Q: How can a small helical binder cover a strip of greasy side chains while accommodating the charged and polar groups around it? The target is a putative MarR family transcriptional regulator from Erythrobacteraceae, possibly just one domain of it.

Target sequence: MREVGVTGAQARLLMILAADEGRQQTHYASVLEVEPITLCRMVDRMVEADLIERSPDPNDRRARLLSRSDKARALEPVLQEKIDQLVDDIQSPFTSDELQILHRLLSRMGEQLVSPSEKITENKEVTAHG

Starting binder: SYIRYKFYVRMFRLIRKIRKSPSLSSEEKAILLALVAVLILFVDVHEKTEGGEEAVEKLVKIAEELVDAVIKQ

Predicted starting complex, target first:
């Protein structure tokens, strides 16, 4: 949905910028898995729309760094609301009790994926591995 | 936070790939979309936890590989 005057692809770029701003344009093409020329054209349009700003990379004179304009930063609450709405839609069929259980189960799954040494605060030992 | 944006972009990409695939049956799409829905909730739960980014990255990467493999069949 493009309710805020940006395409889905543009919204995804703005989200990545919010998470990791000030990187080279090639970095963002890699993260979004789009061809560099495709991203370049999209960024050109976003610069023209005052959503993205380019600046020189002080560490690589051949490269430009991307950042959000003030106009784009003002869109952040709307982007957050869209994500919140998606989460709410997914959870809507369930009762509060069911969600509490689900969240607890999801937390337990995450613990299995994290290095054991970061979770152990007592004498329960697990084999550390990297 | 930044974990939220970082991974939700990838989840939206998976949803689009699944919905638009000509090779997946309606039943296969439903199952894979349910998987992505669980991942979205997983990200939501772990965006604030210590080590949560590592856990999310591992699971999301497996899901991306699975979806790509199933679609290419």
């Amino acid at each position: 949905m493009r309710e805020v005057g940006v395409t889905g692809a543009q919204a995804r770029l703005l989200m990545i910028l919010a998470a990791d701003e000030g990187r080279q344009q090639t970095h963002y093409a890699s993260v979004l898995e789009v061809e560099p020329i495709t991203l370049c054209r999209m960024v050109d349009r976003m610069v023209e729309a005052d959503l993205i700003e380019r600046s020189p990379d002080p560490n690589d004179r051949r490269a430009r760094l991307l950042s959000r304009s003030d106009k784009a930063r003002a869109l952040e609450p709307v982007l957050q609301e869209k994500i919140d709405q998606l989460v709410d839609d997914i959870q809507s069929p369930f009762t509060s009790d069911e969600l509490q259980i689900l969240h607890r189960l999801l937390s337990r799954m995450g613990e299995q994926l994290v290095s054991p040494s970061e979770k152990i605060t007592e004498n329960k030992e697990v084999t550390a591995h990297g | 936070s930044y974990i939220r944006y970082k991974f939700y972009v990838r989840m939206f990409r998976l949803i689009r790939k699944i919905r638009k695939s000509p090779s997946l049956s309606s039943e296969e799409k439903a199952i894979l979309l349910a998987l992505v829905a669980v991942l979205i909730l997983f990200v939501d739960v772990h965006e604030k936890t210590e080590g949560g980014e590592e856990a999310v990255e591992k699971l999301v990467k497996i899901a991306e590989e699975l979806v790509d493999a199933v679609i290419k069949q």

A: That depends on matching each side chain's shape and polarity to its surroundings. Every effect described rests on how a structure prediction model rates the interface, so structures and outcomes alike are computed, not measured. Mutations are always in the binder, and each design is compared with the baseline, the best design so far.

Q: What does p.Leu41Gln do? This helix 2 leucine rests on the target's Ile90 and Gln91.

A: It is predicted to diminish binding, and no reliable pose emerges. A polar amide probably makes a poor cover for Ile90.

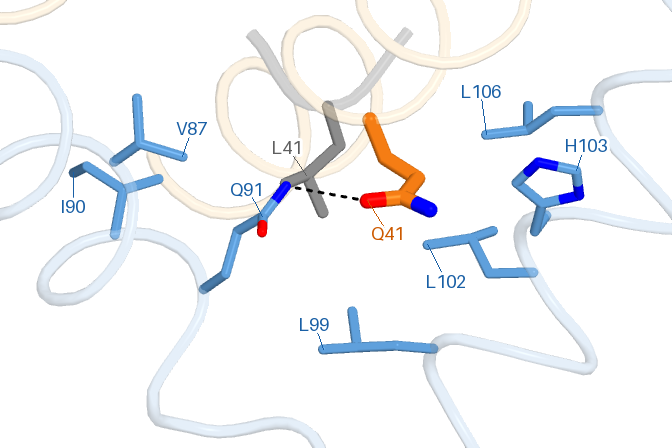
The p.Leu41Gln site near target Ile90 and Gln91, with the old side chain gray, the new one orange and target residues blue. Here and below, any dashes link polar atoms that lie close in one sampled model; the text counts only contacts that most of the models share.

Q: And p.Arg13Lys with p.Glu54Gln? Arg13, in helix 1, forms a salt bridge with target Glu33 and a hydrogen bond to the target's Leu32 backbone. Glu54, in helix 3, lies near the like-charged target Glu118.

A: The calculation is essentially indifferent. Lysine keeps the salt bridge without the hydrogen bond, while glutamine removes the like-charge pairing and grazes target Val114. The effects may be small, or may cancel.

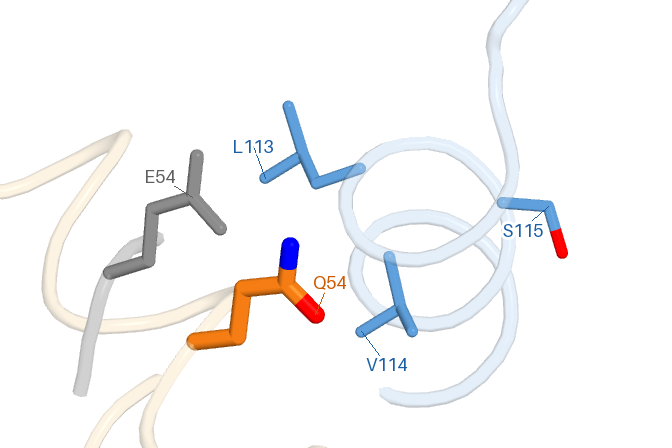
The p.Glu54Gln site with target Leu113, Val114 and Ser115.

Q: What about p.Tyr2Phe with p.Phe42Ile? Tyr2, at the start of helix 1, touches target Ala18 and Ala19, while Phe42, in helix 2, spans target Leu106, Met109 and Gly110.

A: The pair is predicted to destabilize the complex. Phe2 retains only Ala18, and Ile42 only Leu106. Reduced packing is a plausible cause, though neither mutation can be singled out.

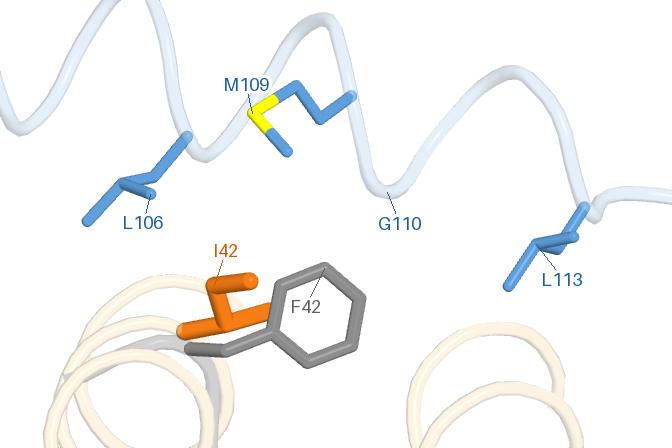
The p.Phe42Ile site with target Leu106, Met109, Gly110 and Leu113.

Q: In helix 1, Val9 sits against target Arg12, Met15 and Ile16. How does p.Val9Arg fare?

A: The calculation strongly disfavors it and finds no dependable pose. A long cation probably fits badly in this largely nonpolar spot, beside the target's own arginine.

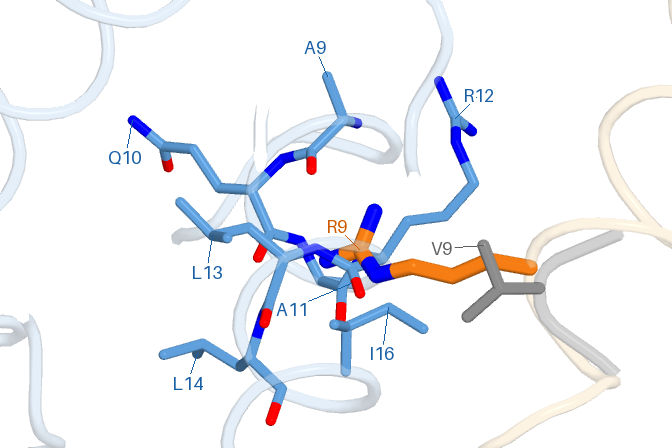
The p.Val9Arg variant laid onto the earlier pose, near target Arg12 and Ile16.

Q: Tyr8, also in helix 1, touches target Ile83. What comes of p.Tyr8Phe?

A: It is predicted to boost binding and becomes the baseline. Phe8 reaches target Leu86 and Val87 as well as Ile83. Without its hydroxyl, the ring presumably settles more easily among these hydrocarbons.

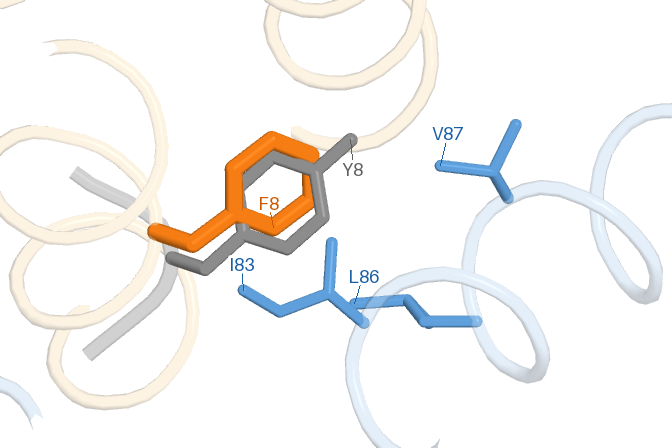
The p.Tyr8Phe site with target Ile83, Leu86 and Val87.

Q: Val9 now contacts target Met15 and Ile16. What about p.Val9Ala?

A: Predicted binding is about unchanged, so valine stays. Alanine touches both residues too, suggesting that a small nonpolar group suffices.

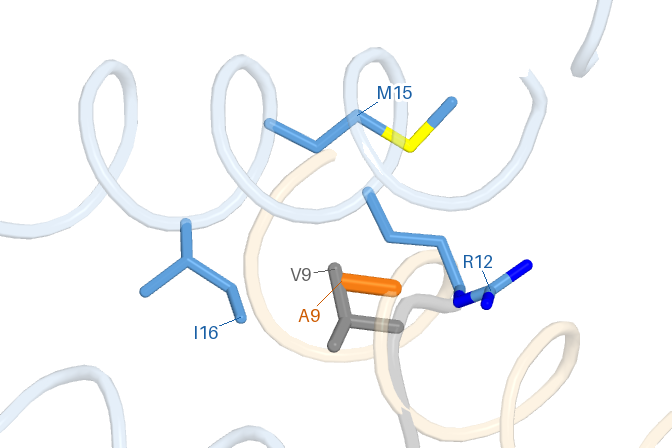
The p.Val9Ala site with target Arg12, Met15 and Ile16.

Q: In helix 2, Ile40 leans on target Leu86 and Ile90. What does p.Ile40Val do?

A: The calculation favors it, and it joins Phe8 in the baseline. Valine keeps both contacts and adds target Val87, perhaps because a shorter side chain lets the helix sit more snugly.

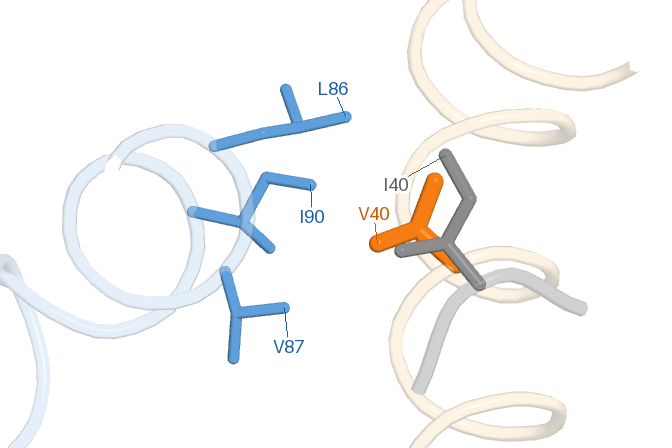
The p.Ile40Val site with target Leu86, Val87 and Ile90.

Q: And p.Tyr5Lys with p.Val9Ile? Tyr5, in helix 1, lies against target Met15, Ala18, Leu79 and Ile83 and hydrogen-bonds to target Glu76 and Gln80. Val9 touches target Met15.

A: Together they are predicted to destabilize the complex severely, leaving no trustworthy pose. Losing such a well-connected ring is a likely cause, but the bulkier isoleucine could also contribute.

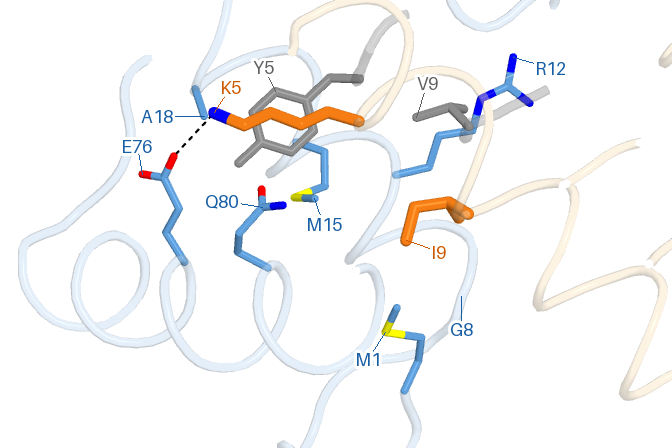
The p.Tyr5Lys and p.Val9Ile sites with target Arg12, Met15, Ala18, Glu76 and Gln80.

Q: Val38, in helix 2, only grazes target Leu106. How does p.Val38Phe compare?

A: It makes little difference to the prediction and is not kept. The ring packs against target Leu106 and Met109, but contacts elsewhere slip away, possibly offsetting the gain.

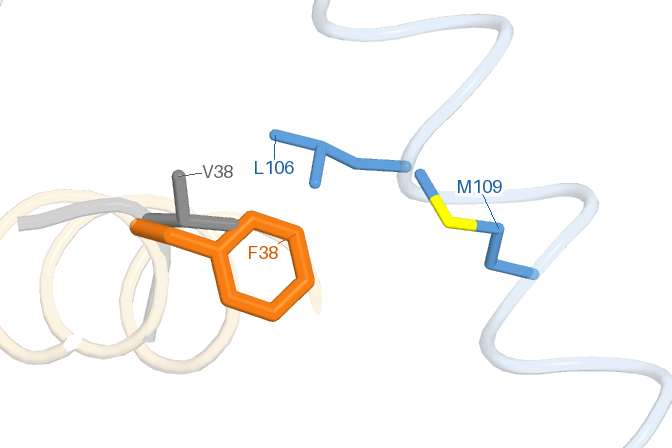
The p.Val38Phe site with target Leu106 and Met109.

Q: What about p.Phe12Leu? This helix 1 ring contacts target Met15, Lys82, Ile83 and Leu86.

A: The design is disfavored by the calculation. Leucine loses those contacts and merely brushes target Arg12, so it seems too small to bridge the target's helices here.

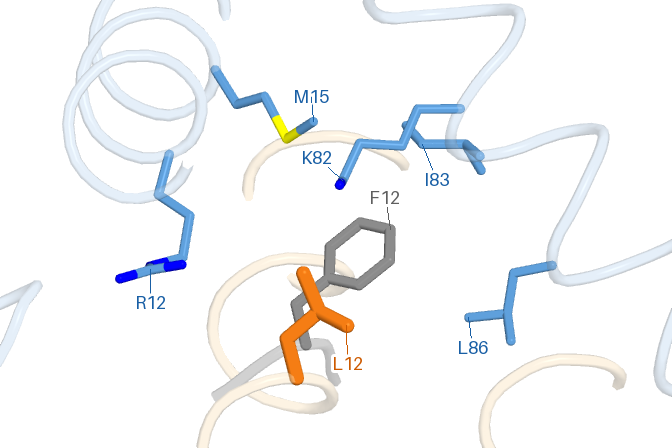
The p.Phe12Leu site with target Arg12, Met15, Lys82, Ile83 and Leu86.

Q: What happens with p.Tyr2Ala and p.His46Asn? Tyr2 now touches target Ala19. His46, in helix 2, hydrogen-bonds to the target's Leu106 backbone and rests on target Ser107.

A: The pair is predicted to stabilize the complex, and both enter the baseline. Ala2 still meets Ala19, Asn46 keeps the hydrogen bond without the Ser107 contact, and binder Phe42 gains target Leu113. Smaller side chains may allow better seating, but the credit cannot be divided.

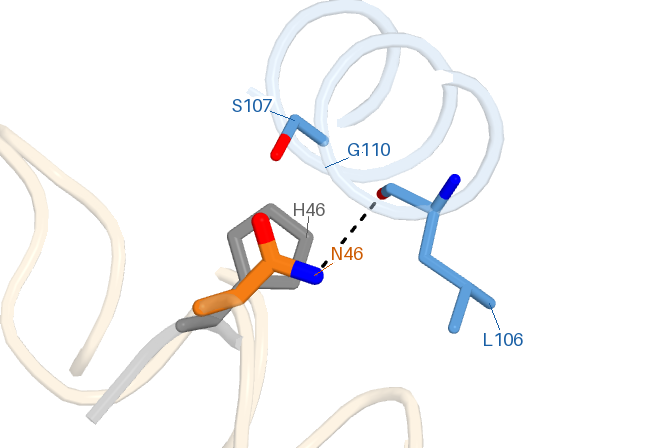
The p.His46Asn site with target Leu106, Ser107 and Gly110.

Q: Tyr5 retains its broad packing and its hydrogen bond to target Glu76. What does p.Tyr5Met do?

A: Binding is predicted to diminish. Methionine touches target Met15, Glu76, Leu79 and Gln80, but loses Ala18, Ile83 and the hydrogen bond. Both the ring and its hydroxyl probably matter.

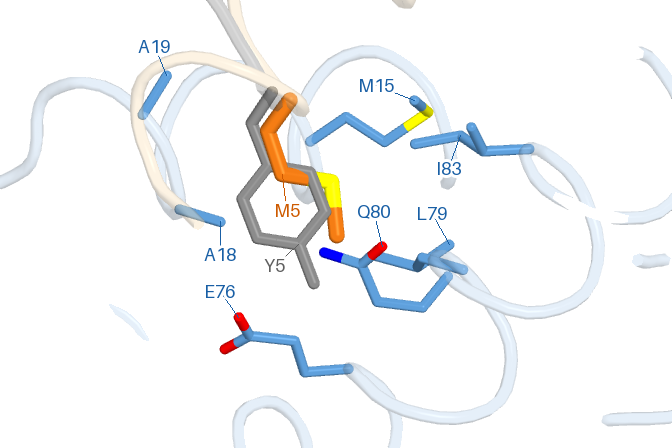
The p.Tyr5Met site with target Met15, Ala18, Glu76, Leu79, Gln80 and Ile83.

Q: Phe8 covers target Ile83, Leu86 and Val87. How about p.Phe8Ile?

A: The calculation disfavors it. Isoleucine reaches only Ile83, and binder Phe12 loses its own contact with that residue. Hydrophobicity apparently needs the ring's reach to go with it.

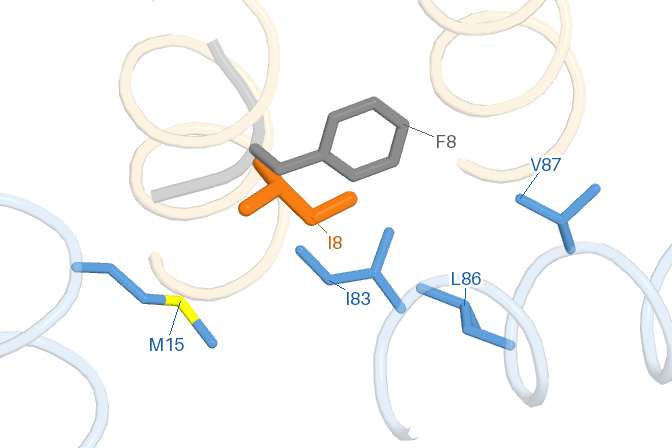
The p.Phe8Ile site with target Met15, Ile83, Leu86 and Val87.

Q: Asp44, in helix 2, touches target Val87. And p.Asp44Glu?

A: Predicted stability holds roughly level, and aspartate stays. Glutamate keeps the same charge and the same contact, so the extra length seems immaterial.

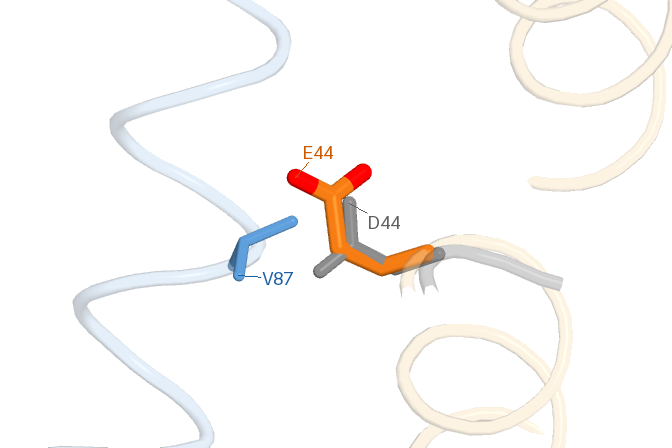
The p.Asp44Glu site with target Val87.

Q: What does p.Phe8Trp do on that patch of target Ile83, Leu86 and Val87?

A: It is predicted to diminish binding sharply. Tryptophan retains Ile83 and Val87 but misses Leu86. Binder Ala2 also loses target Ala19, and binder Arg4 its salt bridge to target Asp84, suggesting that the larger ring displaces helix 1.

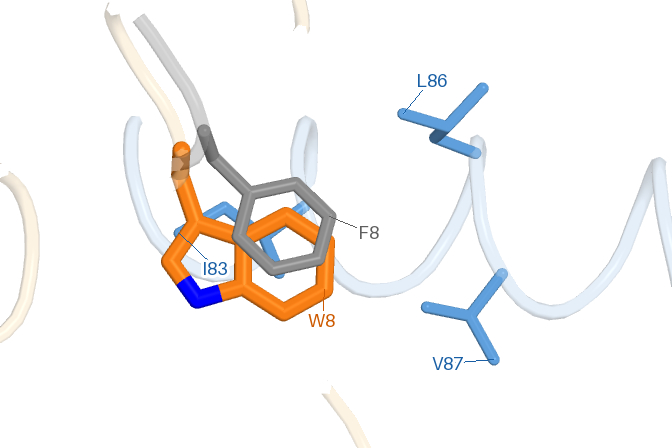
The p.Phe8Trp site with target Ile83, Leu86 and Val87.

Q: In the baseline, Arg4 in helix 1 pairs with target Asp84. What about p.Arg4Lys?

A: A less stable complex is predicted. Lysine lies against target Ile83 and forms no salt bridge. Arginine's longer reach and broad guanidinium group probably suit Asp84 better.

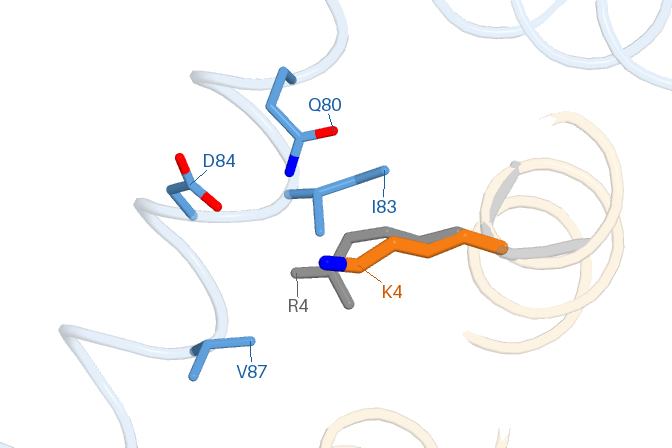
The p.Arg4Lys site with target Gln80, Ile83, Asp84 and Val87.

Q: Which design is best overall?

A: The one carrying p.Tyr2Ala, p.Tyr8Phe, p.Ile40Val and p.His46Asn. The calculation favors it far above the start and models its interface with confidence.

Final binder: SAIRYKFFVRMFRLIRKIRKSPSLSSEEKAILLALVAVLVLFVDVNEKTEGGEEAVEKLVKIAEELVDAVIKQ

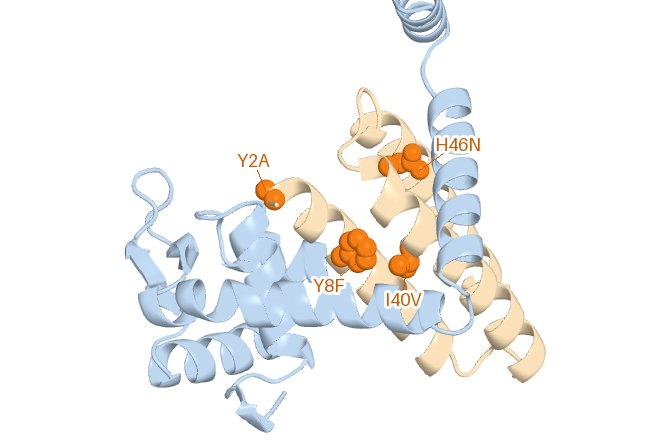
The whole final complex, with the target pale blue, the binder pale orange and side chains that differ from the start as orange spheres.

Q: What does this target want from a binder?

A: The predictions favor closely fitted nonpolar cover for the target's Met15, Ile83, Leu86, Val87 and Ile90. On binder helix 1, that means phenylalanine at 8 and 12 and a small nonpolar residue at 9, supported by Tyr5 hydrogen-bonding to target Glu76 and Arg4 pairing with target Asp84.

On helix 2, they favor valine at 40 and leucine at 41. Phe42 covers the target's Leu106 to Leu113 patch, and Asn46 bonds to its backbone, though neither position is tested alone, and Asn46 is favored only in company with Ala2. Binder positions 38 and 44 appear more forgiving.

The predictions argue against arginine at binder position 9, glutamine at 41, lysine at 4, and giving up the rings at 5 or 12. Position 8 looks especially selective: isoleucine seems too short, tyrosine too polar and tryptophan too large.